# Tuning a nanobody against a Bacillales ABM domain

How do you hold on to a surface that is partly greasy and partly charged? The site on this ABM domain-containing protein from Bacillales is built from helices and strands, with aromatic and aliphatic side chains set among acids, bases and other polar groups. A binder has to cover the nonpolar patches without stranding polar groups that would otherwise be in water.

All structures and outcomes here come from computation, and none has been measured.

Target: MSSYVFMALYRPKEGKAEELKRVLEDHVPRLREEGLITSRDTLKLQAADGTLIEIAEWKSKEAMEKAHVTPSIQEIWDRISELAELTNLSSLEEADAMFPNFKPF

Starting nanobody (VHH): EVQLLESGGGLVQPGGSLRLSCAASGRTSSIAGIGWFRQAPGKGREFVATILWDEGITYYGDSVKGRFTISRDNSKNTAYLQMNSLRAEDTAVYYCAAGTNYLKLYTAAENFDYWGQGTQVTVSS

In silico complex, binder last:
Amino acid sequence: MSSYVFMALYRPKEGKAEELKRVLEDHVPRLREEGLITSRDTLKLQAADGTLIEIAEWKSKEAMEKAHVTPSIQEIWDRISELAELTNLSSLEEADAMFPNFKPF
Amino acid sequence: EVQLLESGGGLVQPGGSLRLSCAASGRTSSIAGIGWFRQAPGKGREFVATILWDEGITYYGDSVKGRFTISRDNSKNTAYLQMNSLRAEDTAVYYCAAGTNYLKLYTAAENFDYWGQGTQVTVSS
Repeated sequence: MSSYVFMALYRPKEGKAEELKRVLEDHVPRLREEGLITSRDTLKLQAADGTLIEIAEWKSKEAMEKAHVTPSIQEIWDRISELAELTNLSSLEEADAMFPNFKPF
Repeated sequence: EVQLLESGGGLVQPGGSLRLSCAASGRTSSIAGIGWFRQAPGKGREFVATILWDEGITYYGDSVKGRFTISRDNSKNTAYLQMNSLRAEDTAVYYCAAGTNYLKLYTAAENFDYWGQGTQVTVSS
């Protein structure tokens, strides 16, 4: 099937925001190295409440499935899970804004 | 808090079919995946099937692949397990489970945060 774009939202645990940002510096490069995402430019955004957002494009549903069983990806995902709680778009104040603004990170 | 309620278990003959339901309530917007596990008497809990909630990607245990199908209806916050070609060895208590972290591997029971109370499936002639 075709590619599709994902949006992942990470709420840093107390005191972990800087460490989480450092771990996320490696996340998209590792997905690209494993051949799981397309060459489309990615976005890294910070919401007003400190939630970190990654936007990138899976090559396919099969690539997404493969990520869940790829050891180098699982390693990074375990580190992210130690540092953050995943959340959804509706948890953000920005979800109600006509023209939401985000800081890059 | 997520609550899960299984239904649809029962007695069925070999070769028959059953459909299990797992109705989720509470903070259902936090669900990343719903899975089914089963436990036969004297055995450990066995992975049966998992569906990633938003994308619909599915994983199956080897013993059920090709016979069971997991699906979901997001409008009802319900996951289903269609069990076809049932065999005596499918007899077990079936548990549904919900995980809230998309980054977890949902074939392992320890990665699920919420569990139902189970529903009995008995396959006998």

Numbering runs sequentially along each chain, without an antibody scheme. At the start, the binder's CDR2 residues Glu55 and Ile57 meet the target helix carrying Lys61, Met64 and Glu65. In CDR3, Asn101 hydrogen-bonds to target Ser81, the Tyr102 backbone bonds to target His68, and Leu103 rests against target Trp77, Ile80 and Leu86.

Edits always refer to the binder. Each trial is made from, and compared with, the best design so far, called the template.

## 1. Thr100→Leu + Leu105→Gln

This pair scores below the template. Thr100 has no consistent partner on the target, and Leu105 only grazes target His68 and Gln74. The variant cannot be placed reliably, and those faint starting contacts do not explain why.

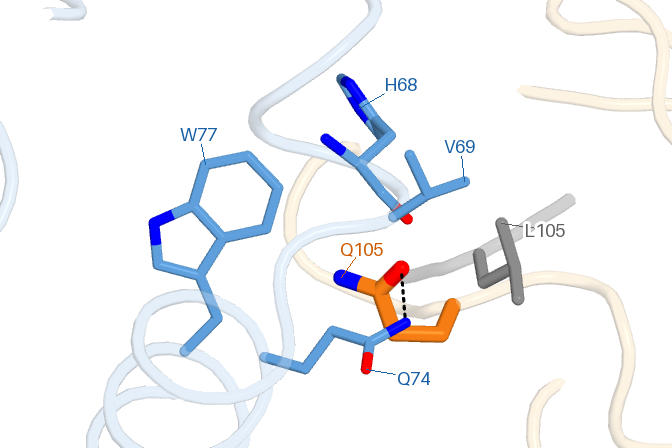
Leu105→Gln near target His68, Val69, Gln74 and Trp77, with the old side chain gray, the new one orange and target residues blue. Each close-up shows one of several predicted models, with close polar atoms joined by dashes; the discussion ignores those that don't recur across predictions.

## 2. Tyr59→Phe + Leu103→Tyr

Together these edits are predicted to stabilize the complex greatly. Tyr103 keeps leucine's contacts with target Trp77, Ile80 and Leu86, and also reaches target Tyr10, both lying against it and hydrogen-bonding to it. A ring tipped with a hydroxyl plausibly suits a nonpolar patch with a polar group at its edge.

Phe59 settles against target His68 and Val69, where tyrosine only brushed Glu65 and His68. Binder Lys104 gains a salt bridge to target Asp78 and contact with Ser81, while binder Tyr106 meets target Gln74. This trial cannot divide the credit, and both edits enter the template.

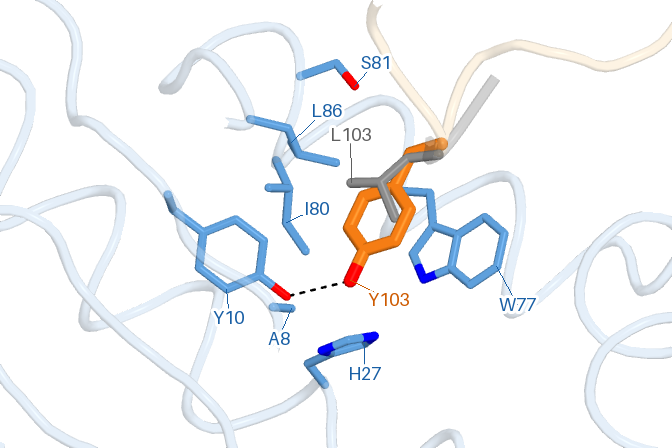
Leu103→Tyr among target Tyr10, Trp77, Ile80 and Leu86.

## 3. Glu55→Met

The edit scores above the template and is kept. In the template, Glu55 leans on target Met64 alone. Methionine retains that contact, adds target Tyr4 and makes a backbone hydrogen bond to Lys61. A flexible, uncharged chain is probably easier to bury beside Tyr4 and Met64 than a carboxylate, which is costly to strip of water. Meanwhile, binder Tyr106 moves from target Gln74 and Trp77 to Val69.

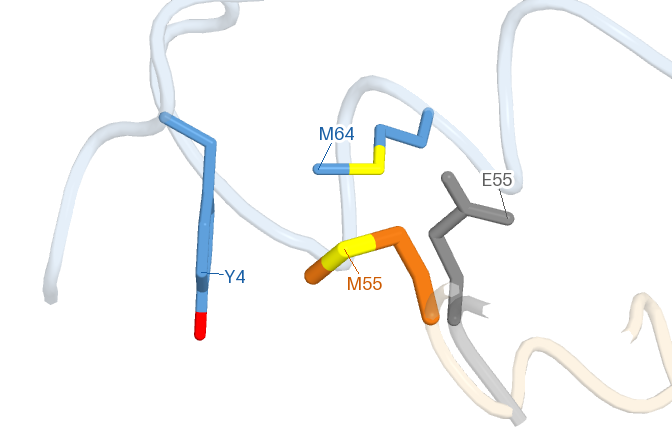
Glu55→Met beside target Tyr4 and Met64.

## 4. Ile57→Tyr + Leu105→Met

A large destabilization is predicted for this combination. Ile57 fits against target Lys61, Met64 and Glu65, whereas tyrosine leaves them for Val69. Binder Met55 touches Lys61 but loses its backbone bond there and its Tyr4 contact, and binder Phe59 loses His68. Met105 remains peripheral, much like leucine. The larger ring may be disrupting the fit of CDR2, though the edits are not separated.

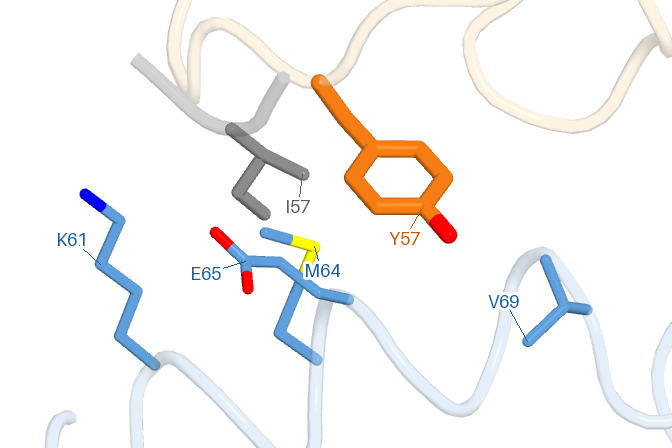
Ile57→Tyr with target Lys61, Met64, Glu65 and Val69.

## 5. Ser29→Glu + Tyr103→Asp

The variant scores far below the template, and no dependable binding arrangement emerges. Ser29, in CDR1, only skims target Asn88, while Tyr103 is closely engaged with Tyr10, Trp77, Ile80 and Leu86. Putting a short, charged aspartate in that largely nonpolar patch is the likelier problem, but Glu29 may contribute.

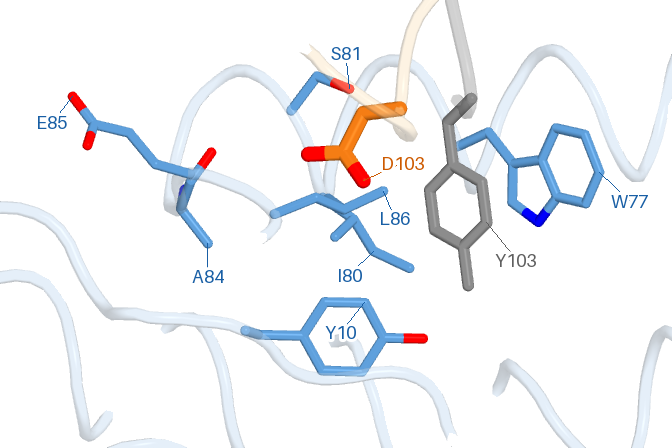
Tyr103→Asp laid onto the earlier pose, near target Tyr10, Trp77, Ile80 and Leu86.

## 6. Tyr103→Met + Tyr106→Asp

These edits are predicted to destabilize the complex. Met103 still touches target Tyr10, Trp77, Ile80 and Leu86, but cannot reproduce the hydroxyl's bond to Tyr10. Asp106 gives up tyrosine's contact with target Val69 and just grazes Gln74. Binder Tyr102 picks up target Leu86, but the salt bridge from binder Lys104 to target Asp78 disappears. Either the lost hydrogen bond or the added acid could be responsible.

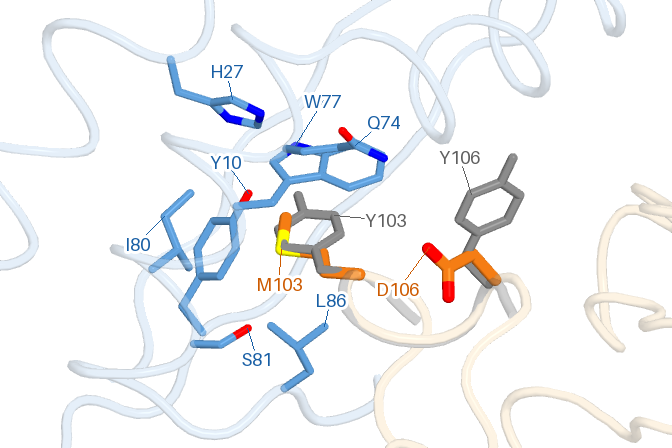
Tyr103→Met + Tyr106→Asp with target Tyr10, Gln74, Trp77, Ile80 and Leu86.

## 7. Leu105→Arg + Tyr106→Val

This pair scores above the template, and both edits are carried forward. Leu105 hardly reaches target His68, while arginine lies along Gln74 and forms a salt bridge with Asp78. Binder Lys104 releases Asp78 and Ser81, so the acid changes partners. Val106 drops the Val69 contact and only brushes His68. Arginine's long chain and broad charged tip may suit this polar edge, though the smaller valine could also help the loop settle.

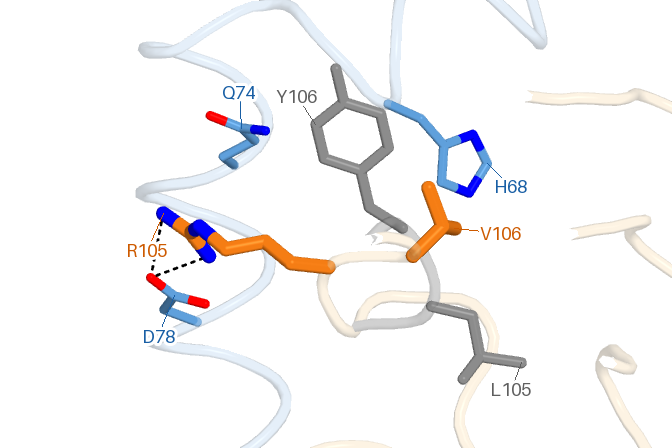
Leu105→Arg + Tyr106→Val near target His68, Gln74 and Asp78, with the old binder laid onto the new pose.

## 8. Ser29→Arg + Tyr103→Pro

The prediction is a sharply destabilized complex. Arg29 trades serine's backbone bond to target Asn88 for a hydrogen bond to Ser90. Pro103 keeps target Trp77 and Leu86 but loses Tyr10 and Ile80, and binder Asn101 no longer bonds to target Ser81. Proline is short and constrains the backbone, so it may both underfill the patch and distort CDR3.

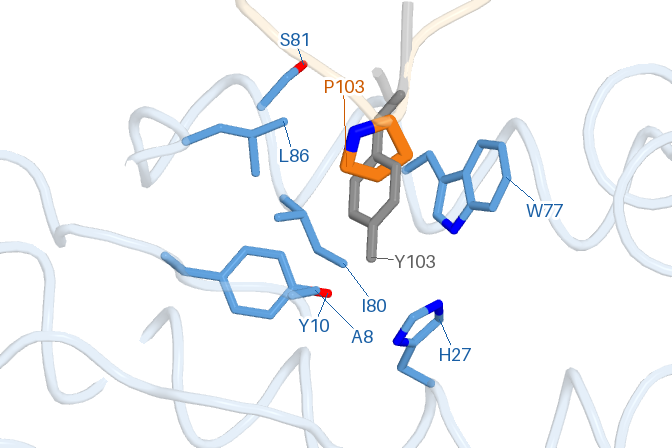
Tyr103→Pro among target Tyr10, Trp77, Ile80, Ser81 and Leu86.

## 9. Met55→Ala + Phe59→Arg

Here the design scores far below the template. Met55 normally spans target Tyr4, Lys61 and Met64, and Phe59 now sits against Glu65 and His68. The variant's position is too uncertain to read new contacts. Alanine presumably lacks methionine's reach, and arginine replaces a nonpolar ring with a charge, but their costs cannot be separated.

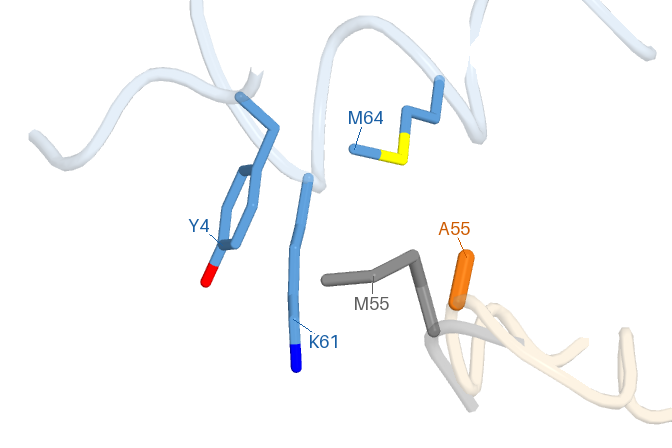
Met55→Ala laid onto the earlier pose, beside target Tyr4, Lys61 and Met64.

## 10. Phe59→Tyr

Restoring tyrosine scores about level with the template, so Phe59 stays. The ring still lies against target Glu65 and His68, and the residue adds hydrogen bonds to His68 and the Glu65 backbone. These may merely repay the cost of taking the hydroxyl out of water. The tie also suggests that Leu103→Tyr drove the gain in trial 2, although the surrounding sequence has changed since.

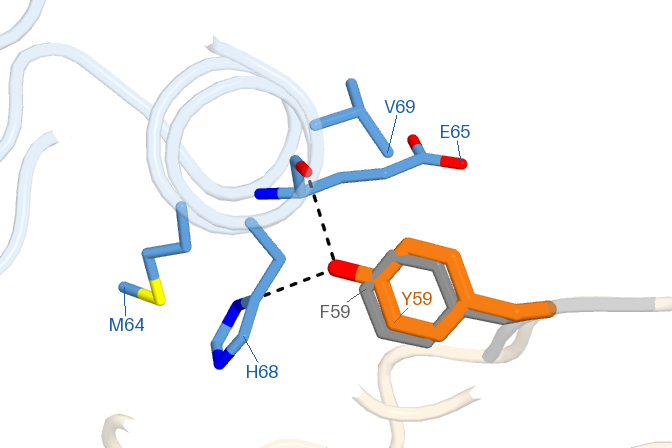
Phe59→Tyr with target Met64, Glu65, His68 and Val69.

## 11. Tyr103→Arg

On its own, this edit is predicted to destabilize the complex severely. Arginine still hydrogen-bonds to target Tyr10 and touches Trp77 and Leu86, but loses close nonpolar contact with Tyr10 and Ile80. Binder Tyr102 also shifts its side-chain contact from target His68 to Leu86. The hydrogen bond is apparently not enough: this patch seems to favor a broad, uncharged ring behind it.

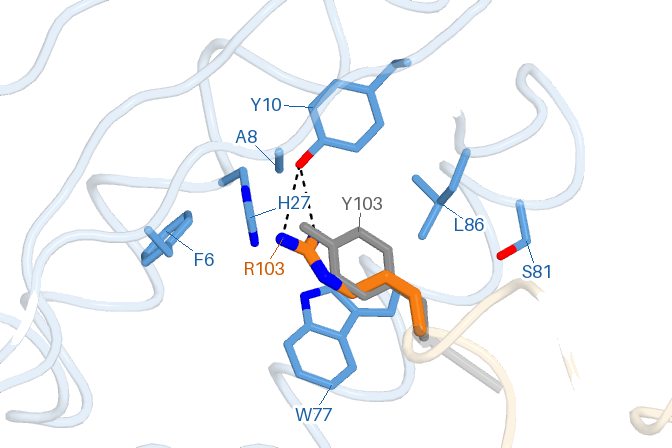
Tyr103→Arg among target Tyr10, His27, Trp77 and Leu86.

## 12. Leu52→Phe + Phe59→Val

The double edit scores well below the template, by a large margin. Both original residues lie against target His68, and Phe59 also covers Glu65. No trustworthy complex is obtained for the variant. Enlarging one side chain might crowd His68 while shrinking the other leaves a gap, but that is an inference from the template alone.

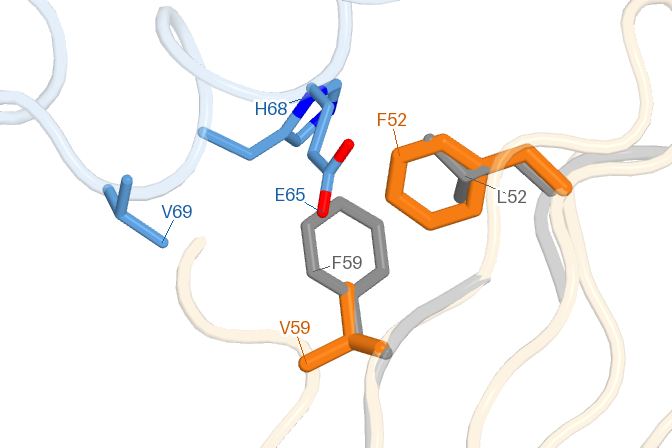
Leu52→Phe + Phe59→Val laid onto the earlier pose, near target Glu65, His68 and Val69.

## 13. Asn101→His

A steep loss of stability is predicted from this single edit. Asn101 hydrogen-bonds to target Ser81, and with histidine the binder has no well-defined placement. Histidine can form hydrogen bonds too, but its bulkier ring presents them in a different geometry. The small amide probably matters for fit, loop shape or both.

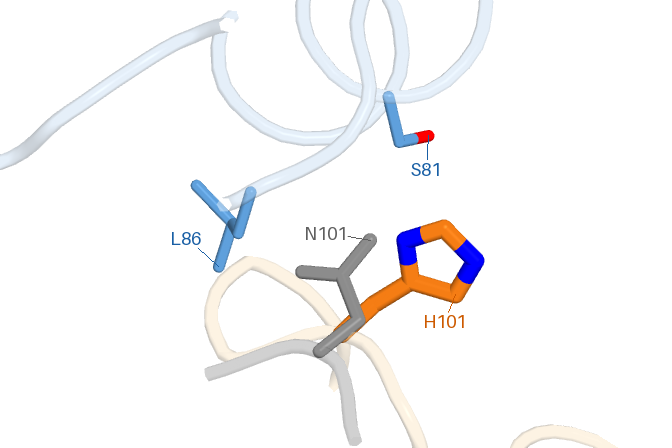
Asn101→His beside target Ser81 and Leu86.

## 14. Thr58→Asp + Tyr102→Phe

This variant scores far below the template. Thr58 only grazes target Glu65, and aspartate finds no lasting partner. Phe102 keeps the backbone bond to target His68, but its ring moves from His68 to Met64.

The whole binder sits differently. Its Leu52 meets target Glu65 and its Asp54 meets Lys61, while its Met55 abandons Tyr4, Met64 and the Lys61 backbone bond for Glu62. Repulsion between Asp58 and target Glu65 is one possible trigger, though the lost hydroxyl cannot be excluded.

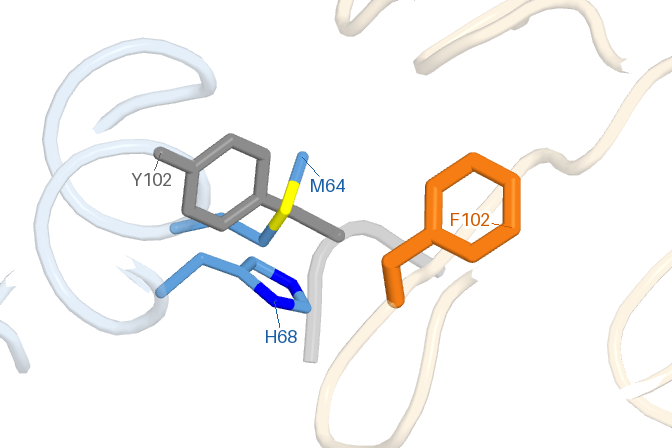
Tyr102→Phe near target Met64 and His68, with the old binder laid onto the new pose.

## 15. Tyr103→Pro

Proline alone is predicted to destabilize the complex heavily. Tyrosine's ring and hydroxyl, which engage the patch around target Tyr10 and Trp77, are gone, and the new binding mode is unresolved. Pro103 is therefore enough to produce a large drop like that in trial 8, without any edit to binder Ser29.

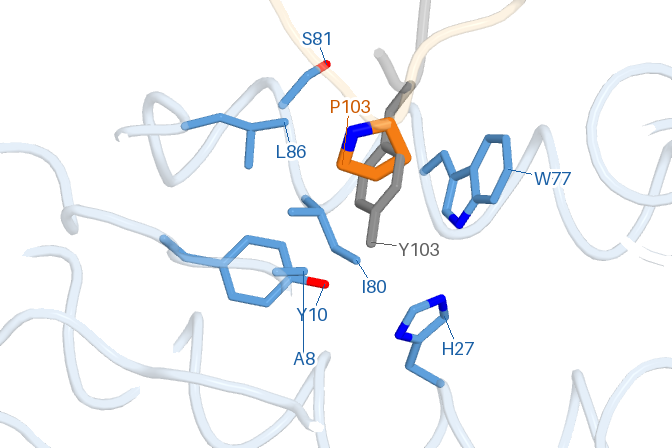
Tyr103→Pro with target Tyr10, Trp77, Ile80 and Leu86.

## 16. Met55→Trp + Tyr103→Val

These edits score far below the template, leaving no credible placement to inspect. Rigid tryptophan may not fit where methionine bends between target Tyr4 and Met64. Valine is probably too short to span target Tyr10, Trp77, Ile80 and Leu86, and it has no hydroxyl. Either edit could account for the result.

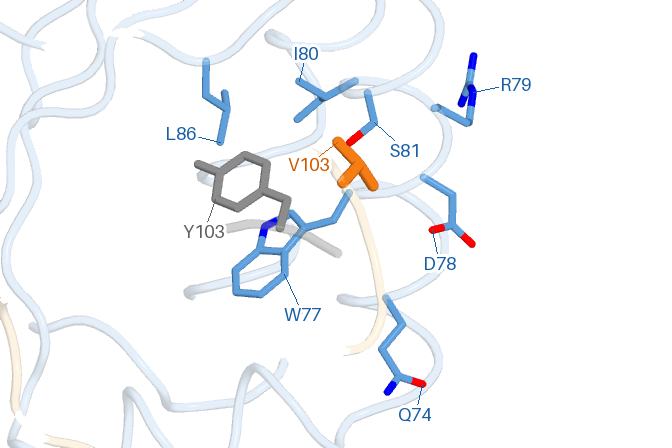
Tyr103→Val laid onto the earlier pose, near target Trp77, Ile80, Ser81 and Leu86.

## 17. Tyr102→Pro

The edit leaves predicted stability essentially unchanged, and the template keeps Tyr102. Tyrosine lies against target His68 and bonds to it through the backbone, whereas proline loses both interactions and touches Leu86. The new contact or a stiffer loop may compensate. Either way, the ring looks dispensable here, unlike that of neighboring Tyr103.

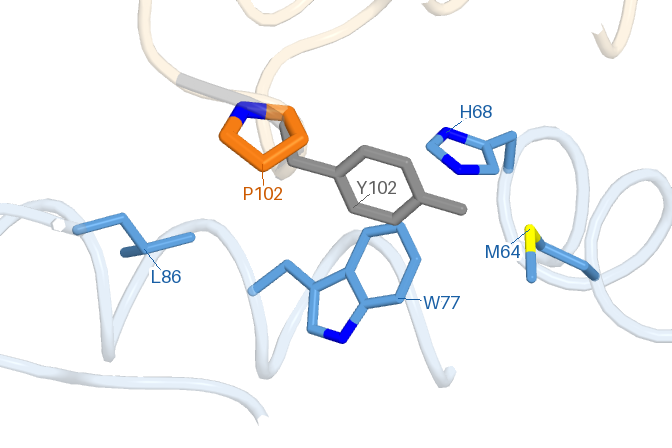
Tyr102→Pro among target Met64, His68, Trp77 and Leu86.

## What this target wants from a binder

The best design is the template from trial 7, carrying Glu55→Met + Tyr59→Phe + Leu103→Tyr + Leu105→Arg + Tyr106→Val. It scores far above the starting nanobody, and its interface is predicted with confidence.

Final nanobody: EVQLLESGGGLVQPGGSLRLSCAASGRTSSIAGIGWFRQAPGKGREFVATILWDMGITFYGDSVKGRFTISRDNSKNTAYLQMNSLRAEDTAVYYCAAGTNYYKRVTAAENFDYWGQGTQVTVSS

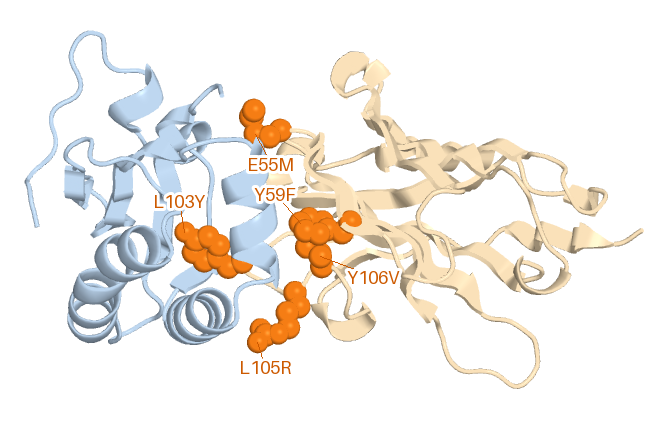
The final complex, with the target pale blue, the binder pale orange and side chains that differ from the start as orange spheres.

In CDR3, the predictions favor tyrosine at binder position 103, covering target Trp77, Ile80 and Leu86 while hydrogen-bonding to Tyr10. They also favor the small amide of Asn101 facing target Ser81. Arg105, paired with target Asp78, suits the polar edge, although its benefit is only seen together with Val106.

In CDR2, they favor flexible, nonpolar Met55 against target Tyr4 and Met64. The best design also keeps compact Ile57 along that helix and Leu52 against target His68. Binder position 59 accepts either phenylalanine or tyrosine, and position 102 tolerates proline despite the lost His68 contacts.

The clearest things to avoid are arginine or proline at 103 and histidine at 101. Paired edits also argue, less directly, against aspartate or valine at 103, a tiny or bulky residue at 55, larger rings at 52 or 57, an acid at 58 and a nonaromatic residue at 59. Overall, the predictions favor closely fitted, uncharged side chains on the nonpolar patches, with positive charge at the edge where target Asp78 can pair with it.